Interviewer: The starting design is a nanobody against a DUF1492 domain-containing protein from Agathobaculum.

Target: MTEVIMSKEELEHLRSLNRELEHDLRRLHELESAVSGRTSSISGLPHIGVLQDNVSLYISIIDELKRVIMDRVLESILEYAKLNAFINGIEDPLLRQILLYRYVDDLQWRQIAAQVGGDNTASSVRKIAERYLKTLPQGTAQKT

Nanobody: EVQLVESGGGLVQAGGSLRLSCVASGITLSKFMAAWYRQPPGNERDWVATIIREYTLYADSVKGRFTVSRDNAKNTLYLQMNSLEPEDTATYYCWDVKANIWGQGTLVTVSS

This is the structural model for those sequences.
């Protein structure tokens, strides 16, 4: 059996990756709506003074953004494979559940408490997770 | 044991529709990211669709014809396939980021 070791920093990177994907998908939706003529506002796009060529520019930006999103999806698959192997090595079922909700589903502590149920509170699930996280190596060893 | 079980495949005439299901057991499906892939006979596995939270992405070959969705209450991921073409013939697999395994697949055969 191969043991997987992860640092707290590696776990937080997964949460950042999730947020970046969501941001990119929102931007893609906005761009696609602008090309269809359904909205006049596009967040973060450069202003182009050329009238009829704006659609062609938006289409090429959309194609590039789709490629970036797909690359990030593929990267996230690899990162989550490592996370799943790591979590599957944890004996405590409650701790496994808490960590999956936190680092895969990106839930807030109060949402995790609601999901796991029983007498758990936001404070209790956070303490359980943080106590375990303190046992993890810091940031640099045993990557890759 | 964590499992993903695809179902809903079968033989269908071109132009028809099928709804595939992927049911997870041993784990709750992710609220974040899941996907459908397909493997045509004798070929590599191809990406079909991804759902990330409320957002969806589709391969160009299926856009407008296929719809991915999930039902968290039933722990199930769906692929609604409309206007099926013979080129859609493949074994369809689901994937979920939390489970991070492939299911056994469900065969879809589209006859002309």
């Amino acid at each position: 059996m191969t043991e997987v070791i992860m640092s707290k920093e590696e776990l937080e990177h997964l949460r950042s990756l999730n947020r970046e994907l969501e941001h990119d998908l929102r931007r893609l939706h906005e761009l696609e709506s602008a090309v269809s003529g359904r909205t006049s506002s596009i967040s973060g796009l450069p202003h182009i003074g050329v009238l009829q060529d704006n659609v062609s520019l938006y289409i090429s930006i959309i194609d590039e953004l789709k490629r970036v999103i797909m690359d990030r999806v593929l990267e996230s698959i690899l990162e989550y494979a490592k996370l799943n192997a790591f979590i599957n090595g944890i004996e405590d079922p409650l701790l496994r559940q808490i960590l999956l909700y936190r680092y895969v589903d990106d839930l807030q502590w109060r949402q995790i408490a609601a999901q796991v149920g029983g007498d758990n509170t936001a404070s209790s699930v956070r303490k359980i997770a943080e106590r375990y996280l303190k046992t993890l190596p810091q940031g640099t060893a045993q990557k890759t | 044991e964590v499992q993903l079980v695809e179902s809903g495949g079968g033989l269908v005439q071109a132009g028809g529709s099928l709804r595939l299901s992927c049911v997870a057991s041993g784990i709750t499906l992710s609220k974040f990211m899941a996907a459908w892939y397909r493997q045509p006979p004798g070929n590599e596995r191809d990406w079909v669709a991804t759902i990330i939270r409320e957002y969806t992405l589709y391969a160009d070959s299926v856009k407008g014809r296929f719809t991915v969705s999930r039902d968290n209450a039933k722990n199930t991921l769906y692929l609604q396939m409309n206007s099926l073409e013979p080129e859609d013939t493949a074994t369809y697999y689901c994937w979920d980021v939390k489970a991070n395994i492939w299911g056994q697949g469900t065969l879809v055969t589209v006859s002309s």

How does it sit?

Designer: All structures and outcomes here are computed predictions, not measurements. With each chain numbered sequentially, the binder's CDR2 lies against the target helix carrying Glu22 and Leu25, while CDR3 covers Ile77, Tyr80 and Val104. CDR1 hydrogen-bonds to Asp105 in a target loop.

Interviewer: Binder Lys31 hydrogen-bonds through its backbone to target Asp105, while binder Ala34 has no lasting contact. Would binding be better or worse after K31F+A34T?

Designer: Better, by prediction, so this becomes the current lead. Phe31 keeps that bond and rests against target Tyr101, Asp105, Leu107 and Gln115, while binder Thr28 and Phe32 gain hydrogen bonds. Thr34 stays off the interface. The ring plausibly helps by covering this patch, though the two substitutions are not separated.

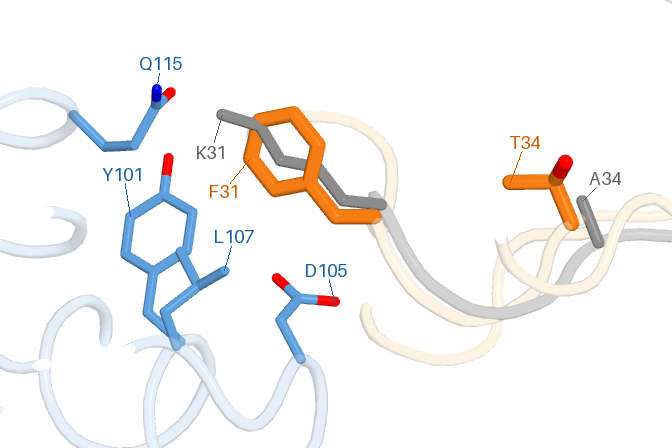
K31F+A34T, with old side chains gray, new ones orange, and target Tyr101, Asp105, Leu107 and Gln115 blue. Throughout, dashed lines are the polar contacts of just the one model drawn; some don't hold up in repeat predictions, and the text doesn't count them.

Interviewer: Binder Phe32 touches target Asn18 and Tyr80, and its backbone bonds to Asp105. Assume F32L is introduced. Is binding predicted to drop?

Designer: Yes, sharply. The mutant cannot be placed reliably, which suggests that leucine's branched side chain is a poor replacement for a broad, flat ring.

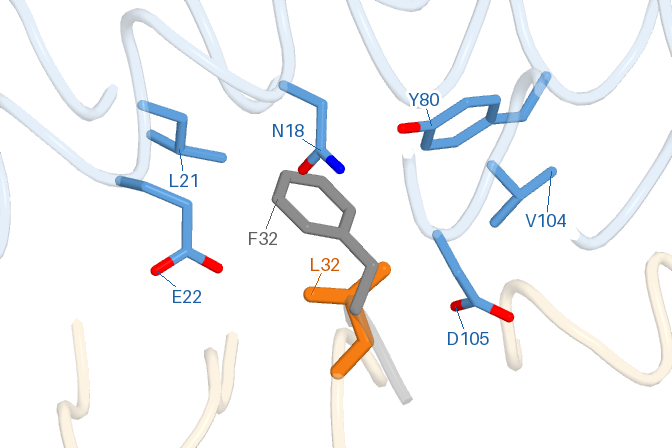
F32L among target residues including Asn18, Tyr80 and Asp105.

Interviewer: Binder Thr28 touches and hydrogen-bonds to target Tyr101. Describe the predicted consequence of T28Y.

Designer: None. Tyr28 only grazes Tyr101, and binder Lys98 loses some packing, yet the mutant fares about the same. That hydrogen bond seems dispensable, although the current lead keeps threonine.

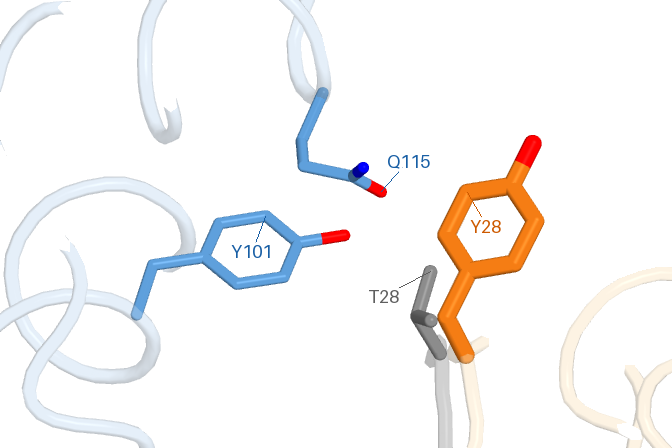
T28Y with target Tyr101 and Gln115.

Interviewer: In CDR3, Val97 lies against target Tyr80 and Val104, its backbone bonded to Asn84. Does the V97K mutant hold on more tightly?

Designer: In the model, yes, and it becomes the current lead. Lys97 keeps the packing and trades the Asn84 bond for hydrogen bonds to target Asn18 and Ser76. Lysine's hydrocarbon stem and polar tip probably suit this mixed site, outweighing binder Phe32's lost contacts with Tyr80 and Asp105.

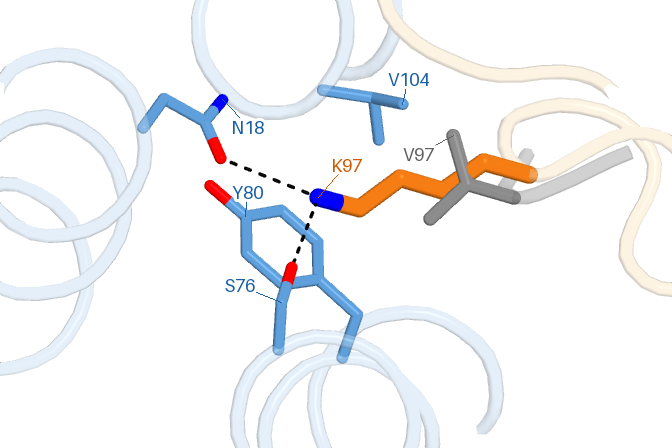
V97K with target Asn18, Ser76, Tyr80 and Val104.

Interviewer: Tyr58 in CDR2 has no stable contact, and Asn100 in CDR3 touches and hydrogen-bonds to target Asn84. Better or worse after Y58S+N100F?

Designer: Far better, as computed, and both join the current lead. Phe100 spreads over target Ile77, Tyr80, Ala81 and Asn84, and binder Phe32, Met33 and Arg53 gain contacts. Burying that largely nonpolar helix face is the likely benefit, though Ser58 could contribute without touching the target.

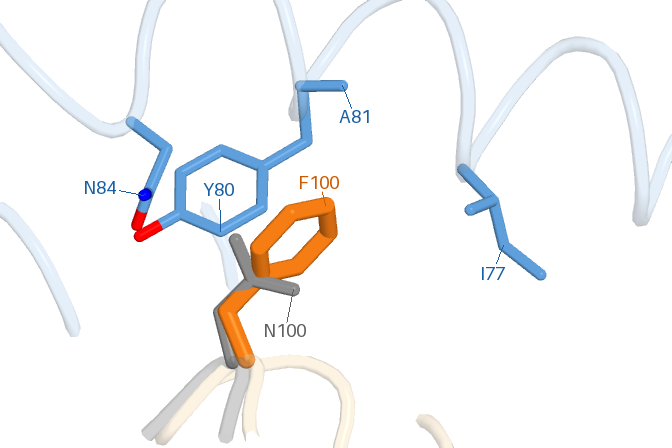
N100F with target Ile77, Tyr80, Ala81 and Asn84.

Interviewer: Suppose F31P replaces the binder ring lying over target Tyr101, Asp105, Leu107 and Gln115. Is binding predicted to drop?

Designer: Yes, steeply. Pro31 merely brushes Asp105, and binder Thr28, Phe32 and Met33 lose contacts. Proline lacks both the aromatic surface and a backbone NH, and may also distort CDR1.

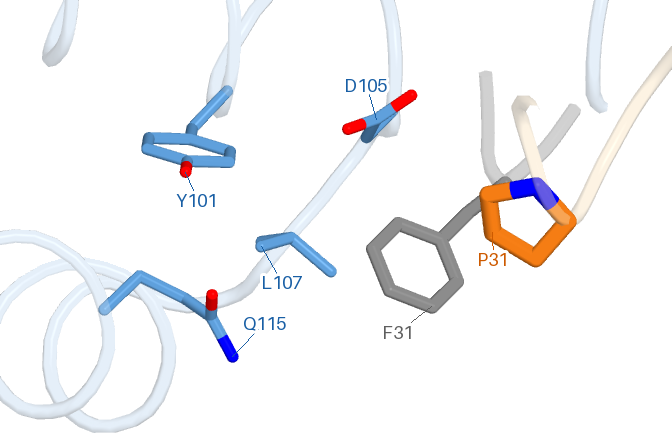
F31P with target Tyr101, Asp105, Leu107 and Gln115.

Interviewer: Binder Ser30 hydrogen-bonds to target Asp105. Binder Arg53 forms a salt bridge with target Glu22 and bonds to the backbone of Asp105 and Asp106. A verdict on S30E+R53Q?

Designer: Decline, predicted to be large. The binder shifts, Glu30 finds no steady partner, and Gln53 settles against target Leu25. New contacts elsewhere apparently cannot offset the lost polar network. Adding negative charge and removing positive charge could each hurt beside this acidic patch.

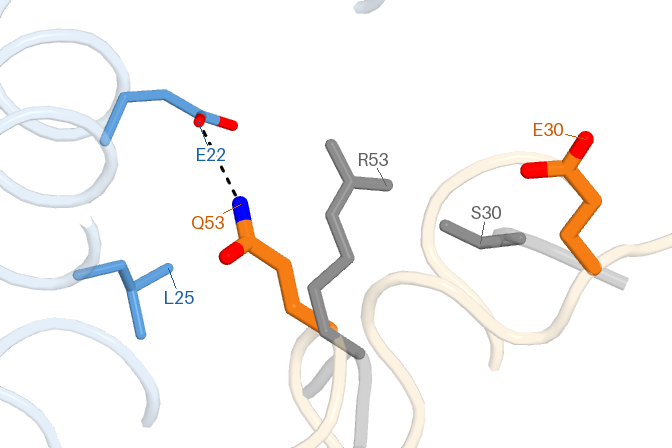
S30E+R53Q with target Glu22 and Leu25, the old binder laid onto the new pose.

Interviewer: Tyr55 in CDR2 rests on target Leu25, Arg26 and His29. Does Y55R tighten the grip?

Designer: Seemingly not; the predicted grip loosens. Arg55 reaches the same residues but brings its positive charge near Arg26, which probably repels it. Binder Arg53 and Leu57 also lose contacts.

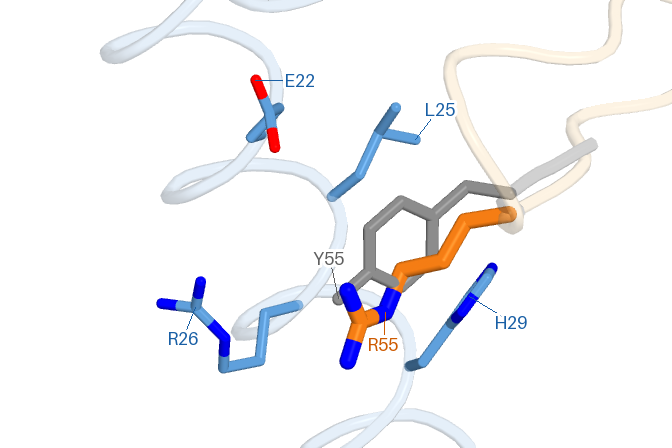
Y55R with target Glu22, Leu25, Arg26 and His29.

Interviewer: Binder Ser30 bonds to target Asp105, and binder Met33 touches target Val73 and Ile77. Would S30H+M33S bind better or worse?

Designer: Far worse is the prediction, with no dependable binding arrangement. Histidine may crowd the target loop, or serine may leave a nonpolar patch uncovered, but the two effects cannot be told apart.

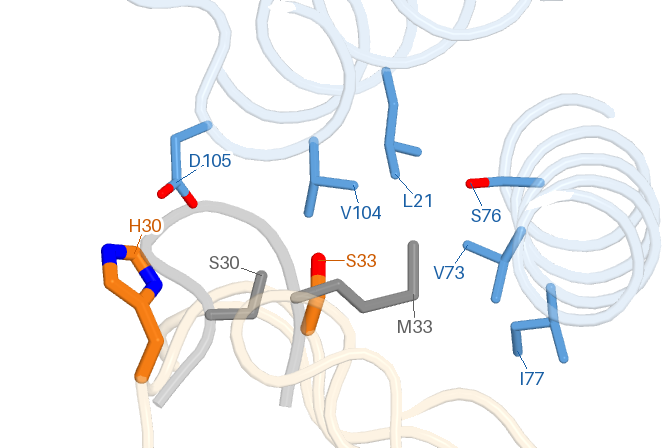
S30H+M33S among target residues including Val73, Ile77 and Asp105.

Interviewer: F31K+K97V restores two starting residues, removing the ring on the target's Tyr101 patch and the amine bonded to Asn18 and Ser76. Is binding predicted to fall?

Designer: Yes, a long way. Lys31 holds only target Asp105, while Val97 touches Tyr80 and regains its backbone bond to Asn84. Since Thr34 remains, this supports the value of Phe31 and Lys97 as a pair.

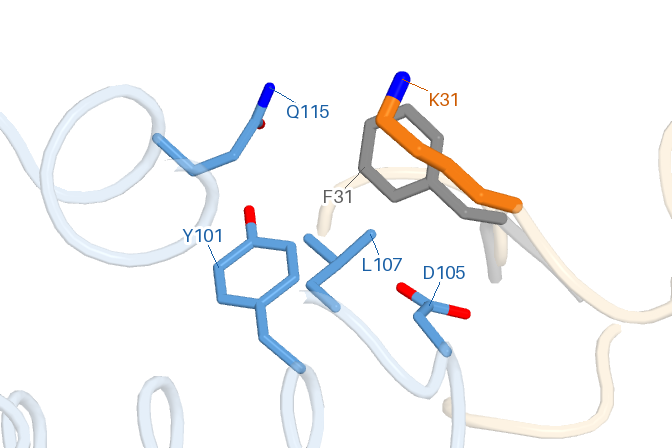
F31K with target Tyr101, Asp105, Leu107 and Gln115.

Interviewer: In the current lead, Phe32 touches target Asn18, Leu21, Glu22 and Asp105. What is the predicted effect of F32H?

Designer: Decline. His32 gains a hydrogen bond to Glu22 but loses Leu21 and Asp105. Taken with the leucine mutant, this suggests the site prefers a side chain that is both aromatic and nonpolar.

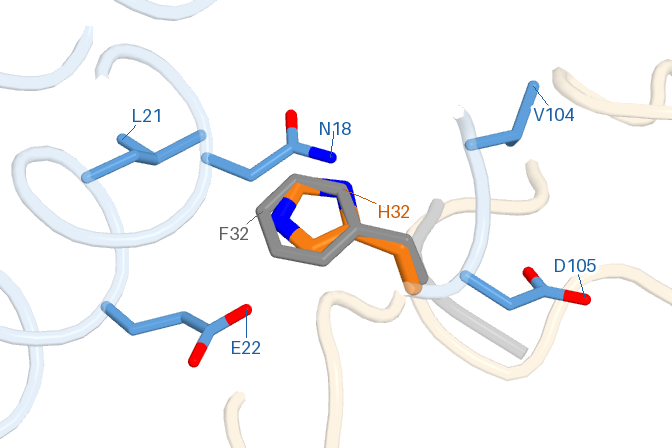
F32H with target Asn18, Leu21, Glu22, Val104 and Asp105.

Interviewer: Binder Thr28 bonds to target Tyr101, and binder Arg53 links target Glu22 to the Asp105 loop. Does T28R+R53Y hold on more tightly?

Designer: Seemingly not; the modelled grip loosens greatly, and no convincing placement emerges. Because position 28 tolerates tyrosine, losing Arg53 is the likelier cause, although arginine at 28 may carry its own cost.

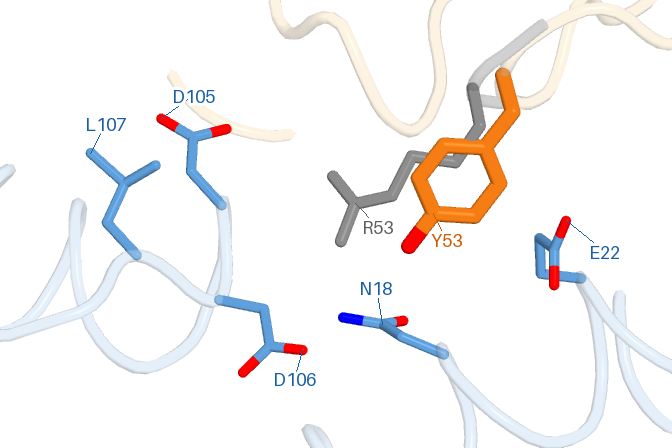
R53Y among target residues including Glu22, Asp105 and Asp106.

Interviewer: Binder Phe31 covers the target patch around Asp105, and binder Lys97 bonds to target Asn18 and Ser76. Better or worse after F31D+K97V?

Designer: Much worse, by prediction, and the structure is too uncertain to read contacts from. Beyond the loss of both side chains, Asp31 might be repelled by target Asp105.

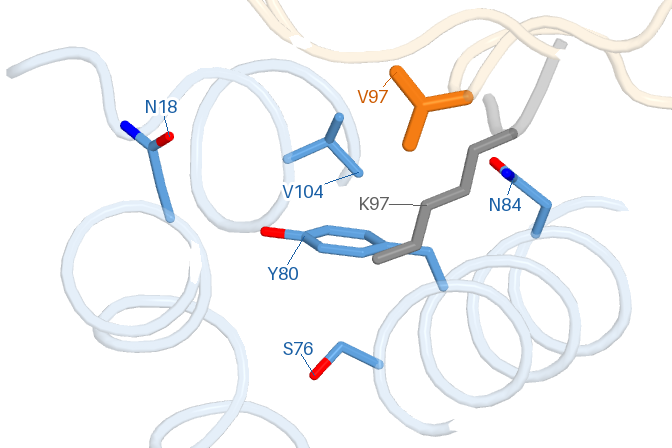
K97V with target Asn18, Ser76, Tyr80, Asn84 and Val104.

Interviewer: Assume F31Q+F100W replaces two binder rings, one on the target's Tyr101 patch, the other on Ile77, Tyr80, Ala81 and Asn84. Is binding expected to drop?

Designer: Yes, heavily. The binder repositions, Gln31 has no lasting contact, and neighbouring CDR1 residues lose hydrogen bonds. Trp100 leaves target Ile77 and Ala81 for Leu83, Leu100 and Val104. Either the missing Phe31 anchor or tryptophan's bulk could drive the shift.

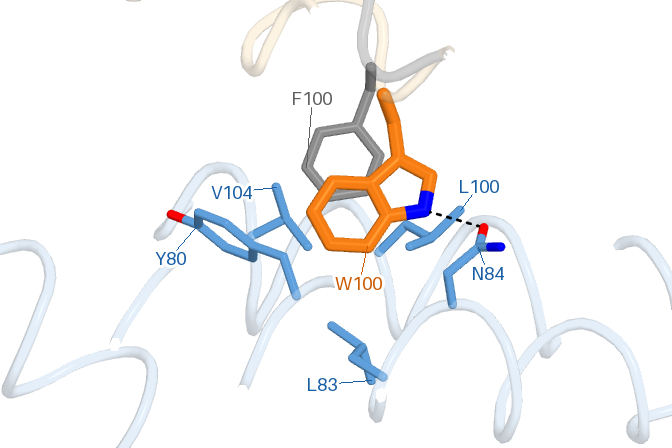
F100W with target Tyr80, Leu83, Asn84, Leu100 and Val104, the old binder laid onto the new pose.

Interviewer: Binder Met33 sits against target Val73 and Ile77. A verdict on M33F?

Designer: Decline, and a large one in the model. Phe33 touches the same residues, while binder Arg53 loses its bond to the target's Asp106 backbone. The contacts hardly explain such a drop; perhaps a rigid ring fits less well than flexible methionine.

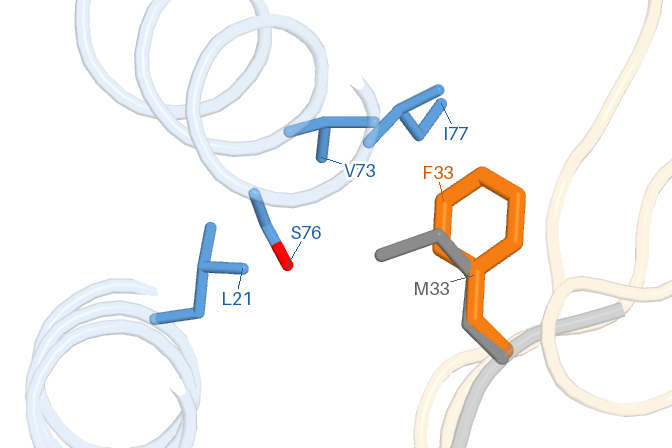
M33F with target Leu21, Val73, Ser76 and Ile77.

Interviewer: Which design comes out best overall?

Designer: The one carrying K31F+A34T+Y58S+V97K+N100F. It is predicted to bind far better than the start, with a confidently modelled interface.

Its sequence is: EVQLVESGGGLVQAGGSLRLSCVASGITLSFFMTAWYRQPPGNERDWVATIIREYTLSADSVKGRFTVSRDNAKNTLYLQMNSLEPEDTATYYCWDKKAFIWGQGTLVTVSS

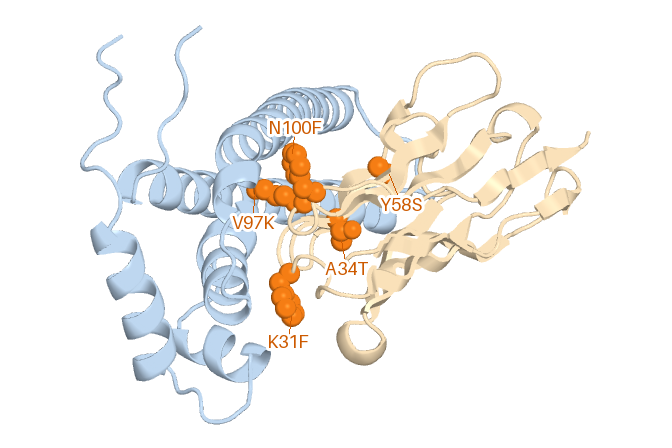
The whole final complex, with the target pale blue, the binder pale orange and side chains that differ from the start as orange spheres.

Interviewer: So what does this target want from a binder?

Designer: The predictions favor phenylalanine at three binder positions: 31 over target Tyr101 and Leu107, 32 beside Asn18 and Leu21, and 100 on the helix face around Tyr80. They favor flexible methionine at 33, uncharged tyrosine at 55, and lysine at 97, which combines packing with hydrogen bonds. Around the target's acidic Glu22 and Asp105, the best design keeps a small donor, Ser30, and positive partners, Arg53 and Lys98, though none of these is tested alone. Position 28 looks more forgiving.

The predictions argue against proline at 31, leucine or histidine at 32, phenylalanine at 33, and positive charge at 55 beside target Arg26. Less directly, the paired substitutions warn against polar replacements for Phe31 and against giving up Arg53.